# Mutating a minibinder against plastocyanin

A histidine lies at the center of this site on plastocyanin, a copper protein that carries electrons in photosynthesis. Around it are loops bearing prolines, leucines and acidic side chains, and a short helix.

Target sequence: MKATLRAPASRAGAVRPVASLKAAVSRVASVAGVSVASLAVTLAAHADVTVKLGADSGALAFVPETVTIKSGETVNFVNNAGFPHNVVFDEDAVPEGVNADAISRGDLLNAPGETYSVKLSAPGEYGYYCEPHQGAGMVGKIVVQ

Starting minibinder, 91 residues: GRIRIFIINGKGPPFPPYSYGDELFYDILERLKDYDVEIYAEEPSPDMIIIFIRLKNKKLSKKEARKIAEEALEEHKEDYPGYPVGIIVRN

Predicted complex (target, then binder):
């Protein structure tokens, strides 16, 4: 009869965690973020703000720790020194109605120069941290006006 | 429940453990043995280990689990000087 379920073979391939798939989806979503600004033939610069993941020294910090942006502007998190980092927003430290998980990058940024960009529109304070280094005090804040 | 161990980007137990991470990893595992958790390690770069702890019930909060793991990390810091070890606790 049909003892050839081959289920073992297909199940053997299913143990792998999905972190790499989430990273791929995250990168696509990040790339899709800003089409309209390129149509503006104005002299106004795109008002991106950069936050380094890891200080130049290798210290476990977001640099700058606090940044202020206008509603609708983008923060570019750039992996800077030595260690993998991520960016997770604290659900208790974001404006009402903001989905902290939706704006977080749970997958690590591993390589120097690797970037996660997020556009924030709801005014208020956004607290975030690096998950693996939360115990070391690696936290930051974005103020959206 | 029981503890389940997965190693990502490396070898799973009883596979070749990370030379400095496996003593710390198994100490954390021992401290958490009475809780229903999944624990695994990842080596995202040659100079970093991340220990992931997934909580399967409410007997232990994320803050409590992180504190337990970080206390083990502190006790092992002299055995692994300068090597960064990250702790991620999730539900």
């Amino acid at each position: 009869m049909k003892a050839t379920l081959r289920a073992p073979a297909s199940r053997a391939g299913a143990v792998r965690p999905v972190a790499s798939l989430k990273a791929a989806v995250s990168r696509v979503a990040s790339v899709a973020g800003v089409s309209v600004a390129s149509l503006a033939v104005t002299l106004a610069a795109h008002a991106d703000v950069t936050v380094k993941l890891g200080a130049d020294s290798g210290a476990l910090a977001f640099v700058p720790e606090t940044v202020t942006i206008k509603s609708g502007e983008t923060v570019n998190f750039v992996n800077n020194a030595g260690f993998p980092h991520n960016v997770v927003f604290d659900e208790d430290a974001v404006p009402e109605g903001v989905n902290a998980d939706a704006i977080s990058r749970g997958d690590l940024l591993n390589a120097p120069g690797e970037t996660y960009s997020v556009k924030l529109s709801a005014p208020g304070e956004y607290g975030y941290y690096c998950e693996p280094h939360q115990g070391a005090g690696m936290v930051g804040k974005i103020v959206v006006q | 429940g029981r503890i389940r161990i997965f190693i990502i980007n490396g070898k799973g137990p009883p596979f070749p453990p990370y030379s400095y991470g496996d003593e710390l990893f198994y100490d954390i595992l021992e401290r958490l043995k009475d809780y229903d958790v999944e624990i695994y390690a990842e080596e995202p770069s040659p100079d970093m280990i991340i220990i992931f702890i997934r909580l399967k019930n409410k007997k232990l909060s994320k803050k409590e689990a992180r504190k337990i793991a970080e206390e083990a990390l502190e006790e092992h810091k002299e055995d692994y000087p300068g090597y960064p070890v990250g702790i991620i606790v999730r539900n």

Every structure and outcome here comes from a prediction model, and nothing has been measured at the bench.

At the start, binder M48 rests against that histidine, target H133, while binder P44 and I50 cover target L108. Binder R66 and R90 supply polar contacts. Mutations are always in the binder, and each design is made from and compared with the current lead, initially the starting sequence.

## 1. R90H

R90, on strand 4, forms a salt bridge with target E131 and a hydrogen bond to the backbone of target G106. With histidine, predicted affinity decreases sharply, and no reliable pose emerges. Shorter and mostly neutral, histidine probably cannot serve both partners.

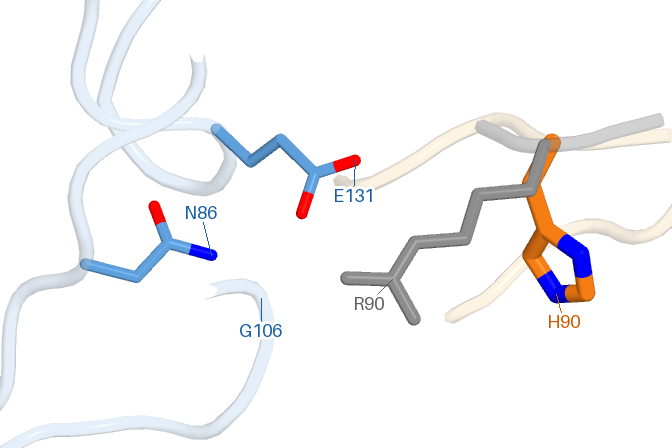
R90H laid onto the earlier pose near target N86, G106 and E131, with the old side chain gray, the new one orange and target residues blue. Only one of the repeated predictions is pictured each time, with dashes for its possible hydrogen bonds; the text follows the consensus of the predictions, so the two can differ.

## 2. P44F

P44, on strand 2, lies against target P84 and L108. Predicted affinity increases, making this the current lead. F44 keeps both partners, and its larger ring likely buries more of their nonpolar surface. The pose shifts: binder E70 gains a hydrogen bond to the target G135 backbone, while binder S45, M48 and I50 each give up a contact.

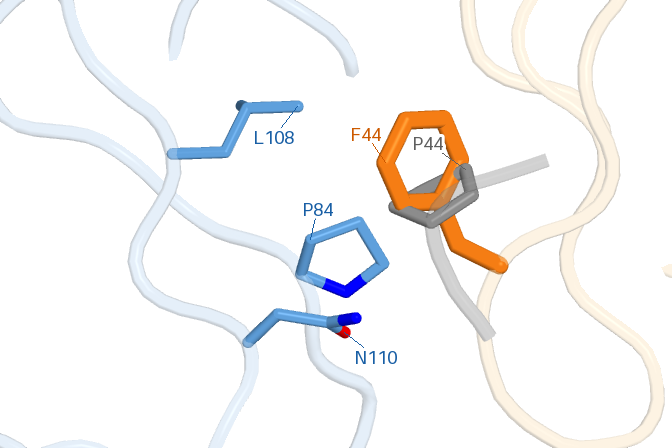
P44F with target P84, L108 and N110.

## 3. F44P, S45E, M48E

F44 covers target P84 and L108, S45 grazes the same area, and M48 on strand 3 contacts target P84 and H133. The combination is computed to be highly unfavorable, with no dependable placement. Removing a ring and adding two carboxylates plausibly mismatches this largely nonpolar patch.

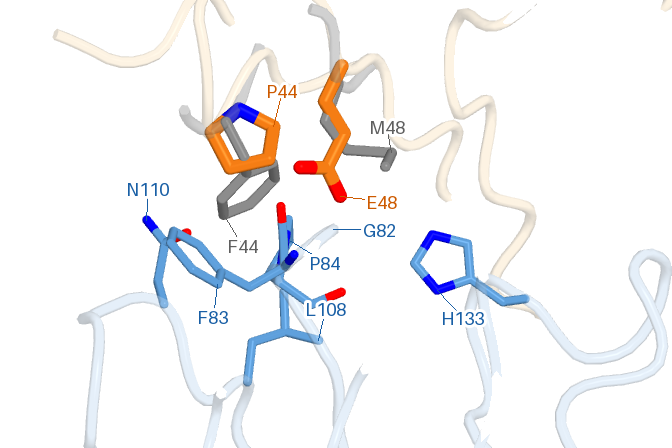
M48E and F44P laid onto the earlier pose near target F83, P84, L108 and H133.

## 4. G86I, I87F

On strand 4, G86 brushes target P132, and I87 makes a backbone-to-backbone hydrogen bond with it. The design is far inferior by the score and cannot be confidently docked. Added bulk may crowd this close approach.

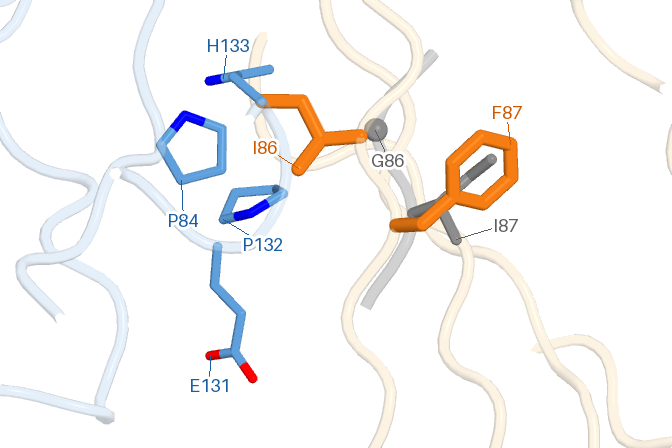
G86I and I87F laid onto the earlier pose near target P84, E131, P132 and H133.

## 5. G21A, F52R, L73R

G21 in helix 1 and L73 in helix 2 have no lasting target contact, and F52 on strand 3 only skims target L108. Predicted affinity increases, and all three mutations enter the current lead.

The new side chains add no contacts, so the cause is unclear, but the pose moves. Binder Y83 now packs against target L60 and H133 and hydrogen-bonds to the target A136 backbone. The hydrogen bonds from binder E70 and I87 disappear, as does the contact of binder I50 with target P132.

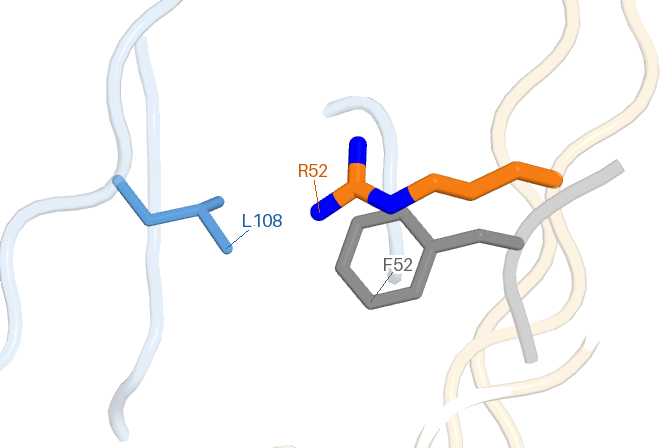
F52R with target L108.

## 6. Y83R

The loop residue Y83 touches target L60, H133, G135 and A136, hydrogen-bonding to the backbone of the last. Predicted affinity is essentially unchanged, and the current lead keeps tyrosine. R83 retains only L60. In the shifted pose, however, binder I50 reaches target P84 and P132 and binder E70 recovers its hydrogen bond, which may compensate.

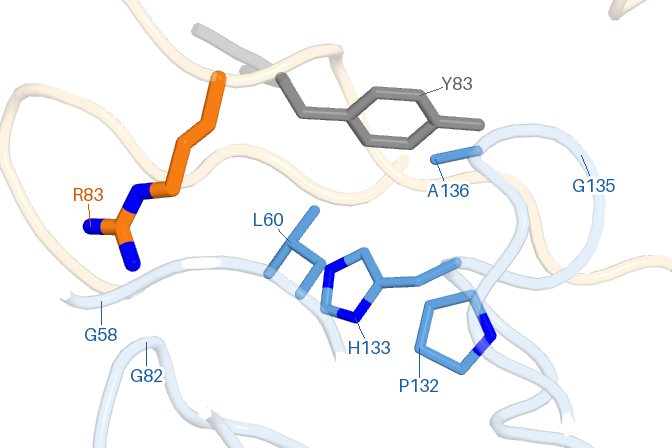
Y83R with target L60, H133, G135 and A136.

## 7. R90K

R90 still links target E131 and the G106 backbone. Lysine is computed to be strongly unfavorable, leaving the pose uncertain. Positive charge alone appears insufficient: arginine's longer reach and broad guanidinium group probably let it engage both partners.

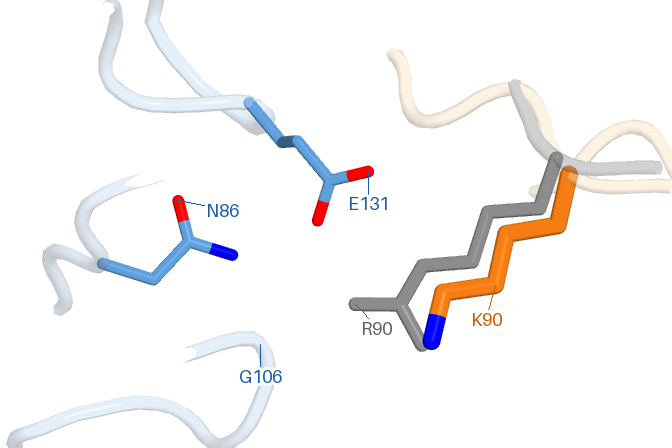
R90K laid onto the earlier pose near target N86, G106 and E131.

## 8. F44S, E70Y, Y83K

F44 now contacts target P84, L108 and N110, E70 lightly touches target G135, and Y83 spans target L60 to A136. Predicted affinity decreases steeply, and no trustworthy complex forms. Losing two interface rings together is a possible cause, though the mutations cannot be separated.

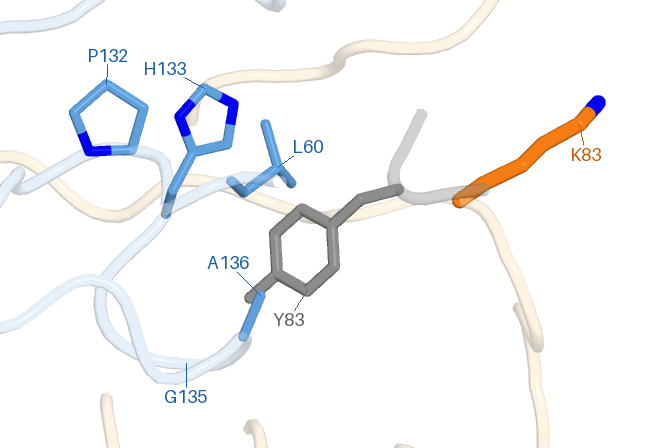
Y83K with target L60, H133, G135 and A136.

## 9. E70Q, G86W, I87F

All three original residues make only glancing contacts: E70 with target G135, G86 with target P132, and I87 with target E131 and P132. By the score, the design is far inferior, and its placement is unresolved. As in design 4, large side chains on this stretch may lack room.

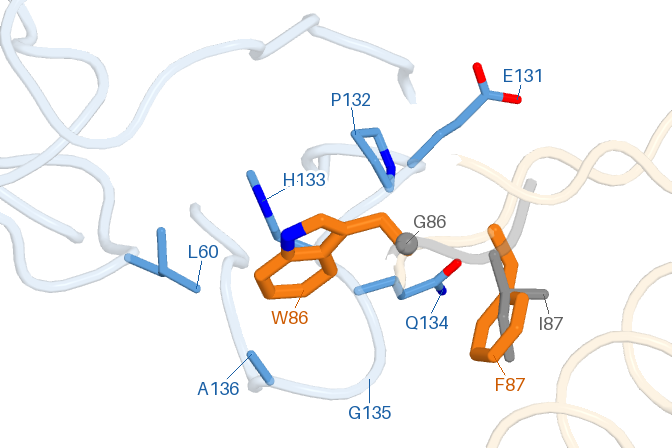
G86W and I87F laid onto the earlier pose near target E131, P132, H133 and Q134.

## 10. R66Y, R90K

R66, in helix 2, packs against target Q134 and hydrogen-bonds to it and to the target E131 backbone. R90 bridges target E131 and G106. Predicted affinity decreases greatly. In a different pose, Y66 scarcely meets the target, and K90 keeps the salt bridge but misses G106. R90K was damaging alone, so this says little about tyrosine.

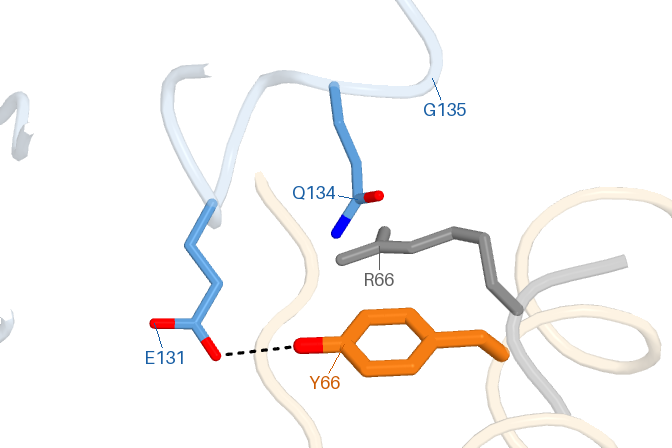
R66Y with target E131, Q134 and G135.

## 11. F44P

F44 sits against target P84, L108 and N110. Restoring proline is inferior by the score. P44 loses N110, and the shifted pose costs binder Y83 its hydrogen bond, although binder S45 and M48 regain contacts. Together with design 2, this suggests that the larger nonpolar surface helps.

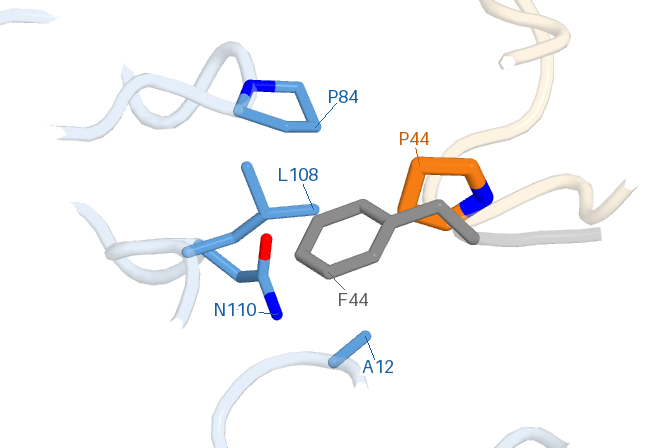
F44P near target P84, L108 and N110, with the old binder laid onto the new pose.

## 12. Y83F, G86L, I87H

Y83 packs around target H133 and hydrogen-bonds to the target A136 backbone, while G86 and I87 skirt target P132. The set is computed to be very unfavorable and yields no convincing pose. Phenylalanine lacks the hydroxyl, but design 6 tolerated losing that hydrogen bond, so crowding at 86 and 87 seems likelier.

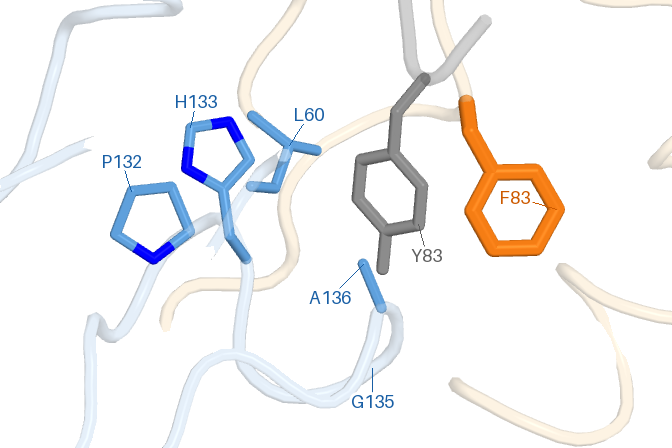
Y83F laid onto the earlier pose near target L60, H133, G135 and A136.

## 13. R66E, Y83D

R66 hydrogen-bonds to target E131 and Q134, and Y83 lies against target L60 and H133. There is a large decrease in predicted affinity. D83 loses steady contact, and E66, though still bonded to Q134, puts a negative charge beside E131. Repulsion and lost packing probably outweigh the new salt bridge from binder K62 to target E131.

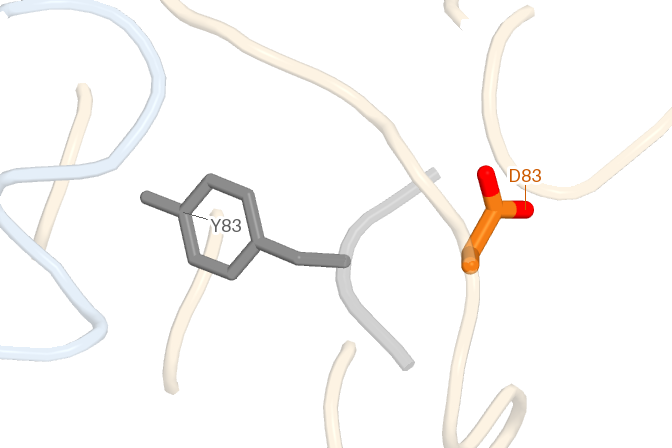
Y83D with the old binder laid onto the new pose, and no target residue near enough to draw.

## 14. R66F, E71K

R66 has both packing and hydrogen bonds at target Q134 and also bonds to the target E131 backbone, whereas E71 has no stable target contact. This pair is superior by the score and becomes the current lead.

F66 keeps only the packing on Q134, and K71 stays off the interface. The pose adjusts, giving binder Y83 another hydrogen bond, to the target G135 backbone. A flat ring may suit the glutamine, or the charge reversal may help near an acidic surface; neither mutation is tested alone.

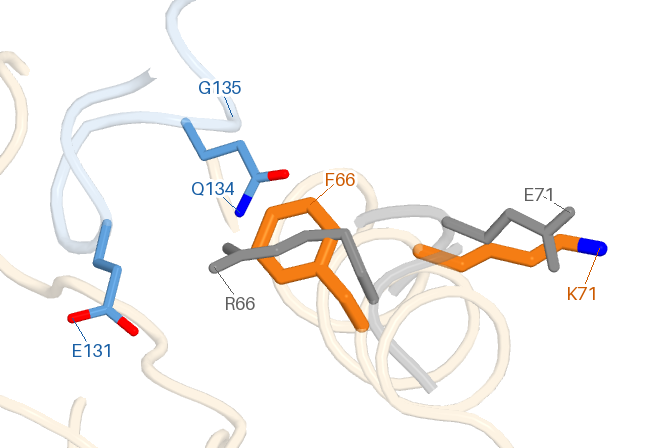
R66F and E71K with target E131, Q134 and G135.

## 15. M48V, R90K

M48 contacts target P84 and H133, and R90 holds target E131 and G106. Predicted affinity decreases drastically, with no settled pose. R90K could account for this by itself, leaving valine's effect unknown.

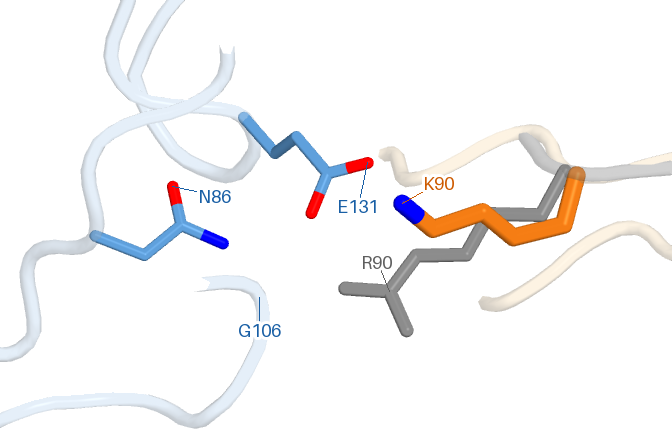
R90K laid onto the earlier pose near target N86, G106 and E131.

## 16. F44W, F66E

F44 covers target P84, L108 and N110, and F66 leans on target Q134. The design is computed to be strongly unfavorable. W44 preserves all three contacts in a shifted pose, while E66 hydrogen-bonds to Q134 but again sits near target E131. That repulsion is the likelier problem.

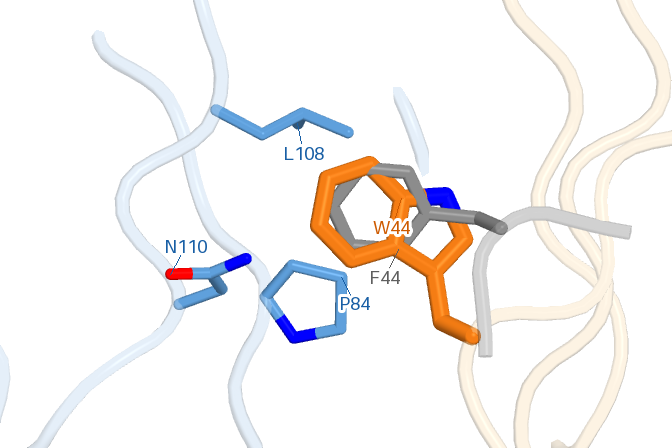
F44W with target P84, L108 and N110.

## 17. F66Y, Y83A, R90G

F66 packs against target Q134, Y83 hydrogen-bonds to the target G135 and A136 backbones, and R90 engages target E131 and G106. The result is far inferior by the score. Y66 keeps its packing and adds a hydrogen bond to the G135 backbone, but A83 and G90 lose their hold on the target, presumably the greater cost.

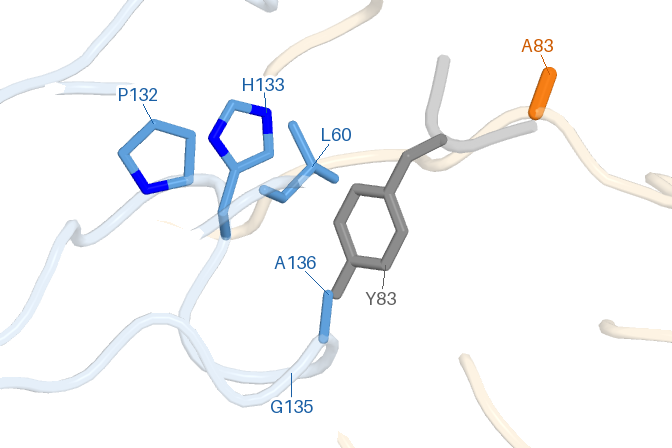
Y83A with target L60, H133, G135 and A136.

## 18. G12E, F66L

G12, in a loop, makes no persistent target contact, and F66 rests on target Q134. Predicted affinity decreases substantially. L66 still packs there and E12 stays clear, although binder Y83 loses target H133. These small differences do not explain so large a drop; leucine may fit less well, or the loop may need glycine.

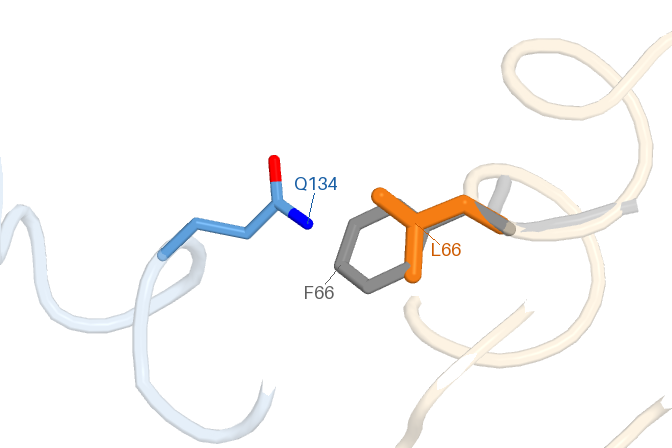
F66L near target Q134, with the old binder laid onto the new pose.

## The best design and what the target wants

Design 14 is the best overall, carrying G21A, P44F, F52R, R66F, E71K and L73R. It is far superior to the start by the score, and its interface is predicted with confidence.

Final sequence: GRIRIFIINGKGPPFPPYSYADELFYDILERLKDYDVEIYAEEFSPDMIIIRIRLKNKKLSKKEAFKIAEKAREEHKEDYPGYPVGIIVRN

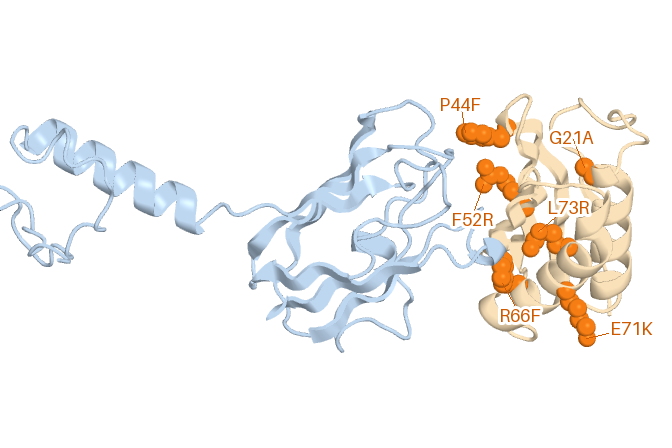
The final complex, with the target pale blue, the binder pale orange and side chains that differ from the start as orange spheres.

The predictions favor arginine at binder position 90 most clearly, linking target E131 and the G106 backbone. They prefer phenylalanine to proline at 44, over target P84, L108 and N110. Phenylalanine at 66, against target Q134, is also favored, with the caveat that it arrives alongside E71K. Tyrosine at 83 fits against target L60, H133, G135 and A136, though arginine does about as well.

The remaining binder contacts are less tested: M48 on target P84 and H133, I88 on target E131 and P132, E70 on target G135, and salt bridges from K63 to target D90 and D92.

The predictions argue against replacing binder R90, even with lysine. On evidence from combined mutations, they also disfavor acidic residues at 66 or beside the nonpolar patch, and added bulk at 86 and 87.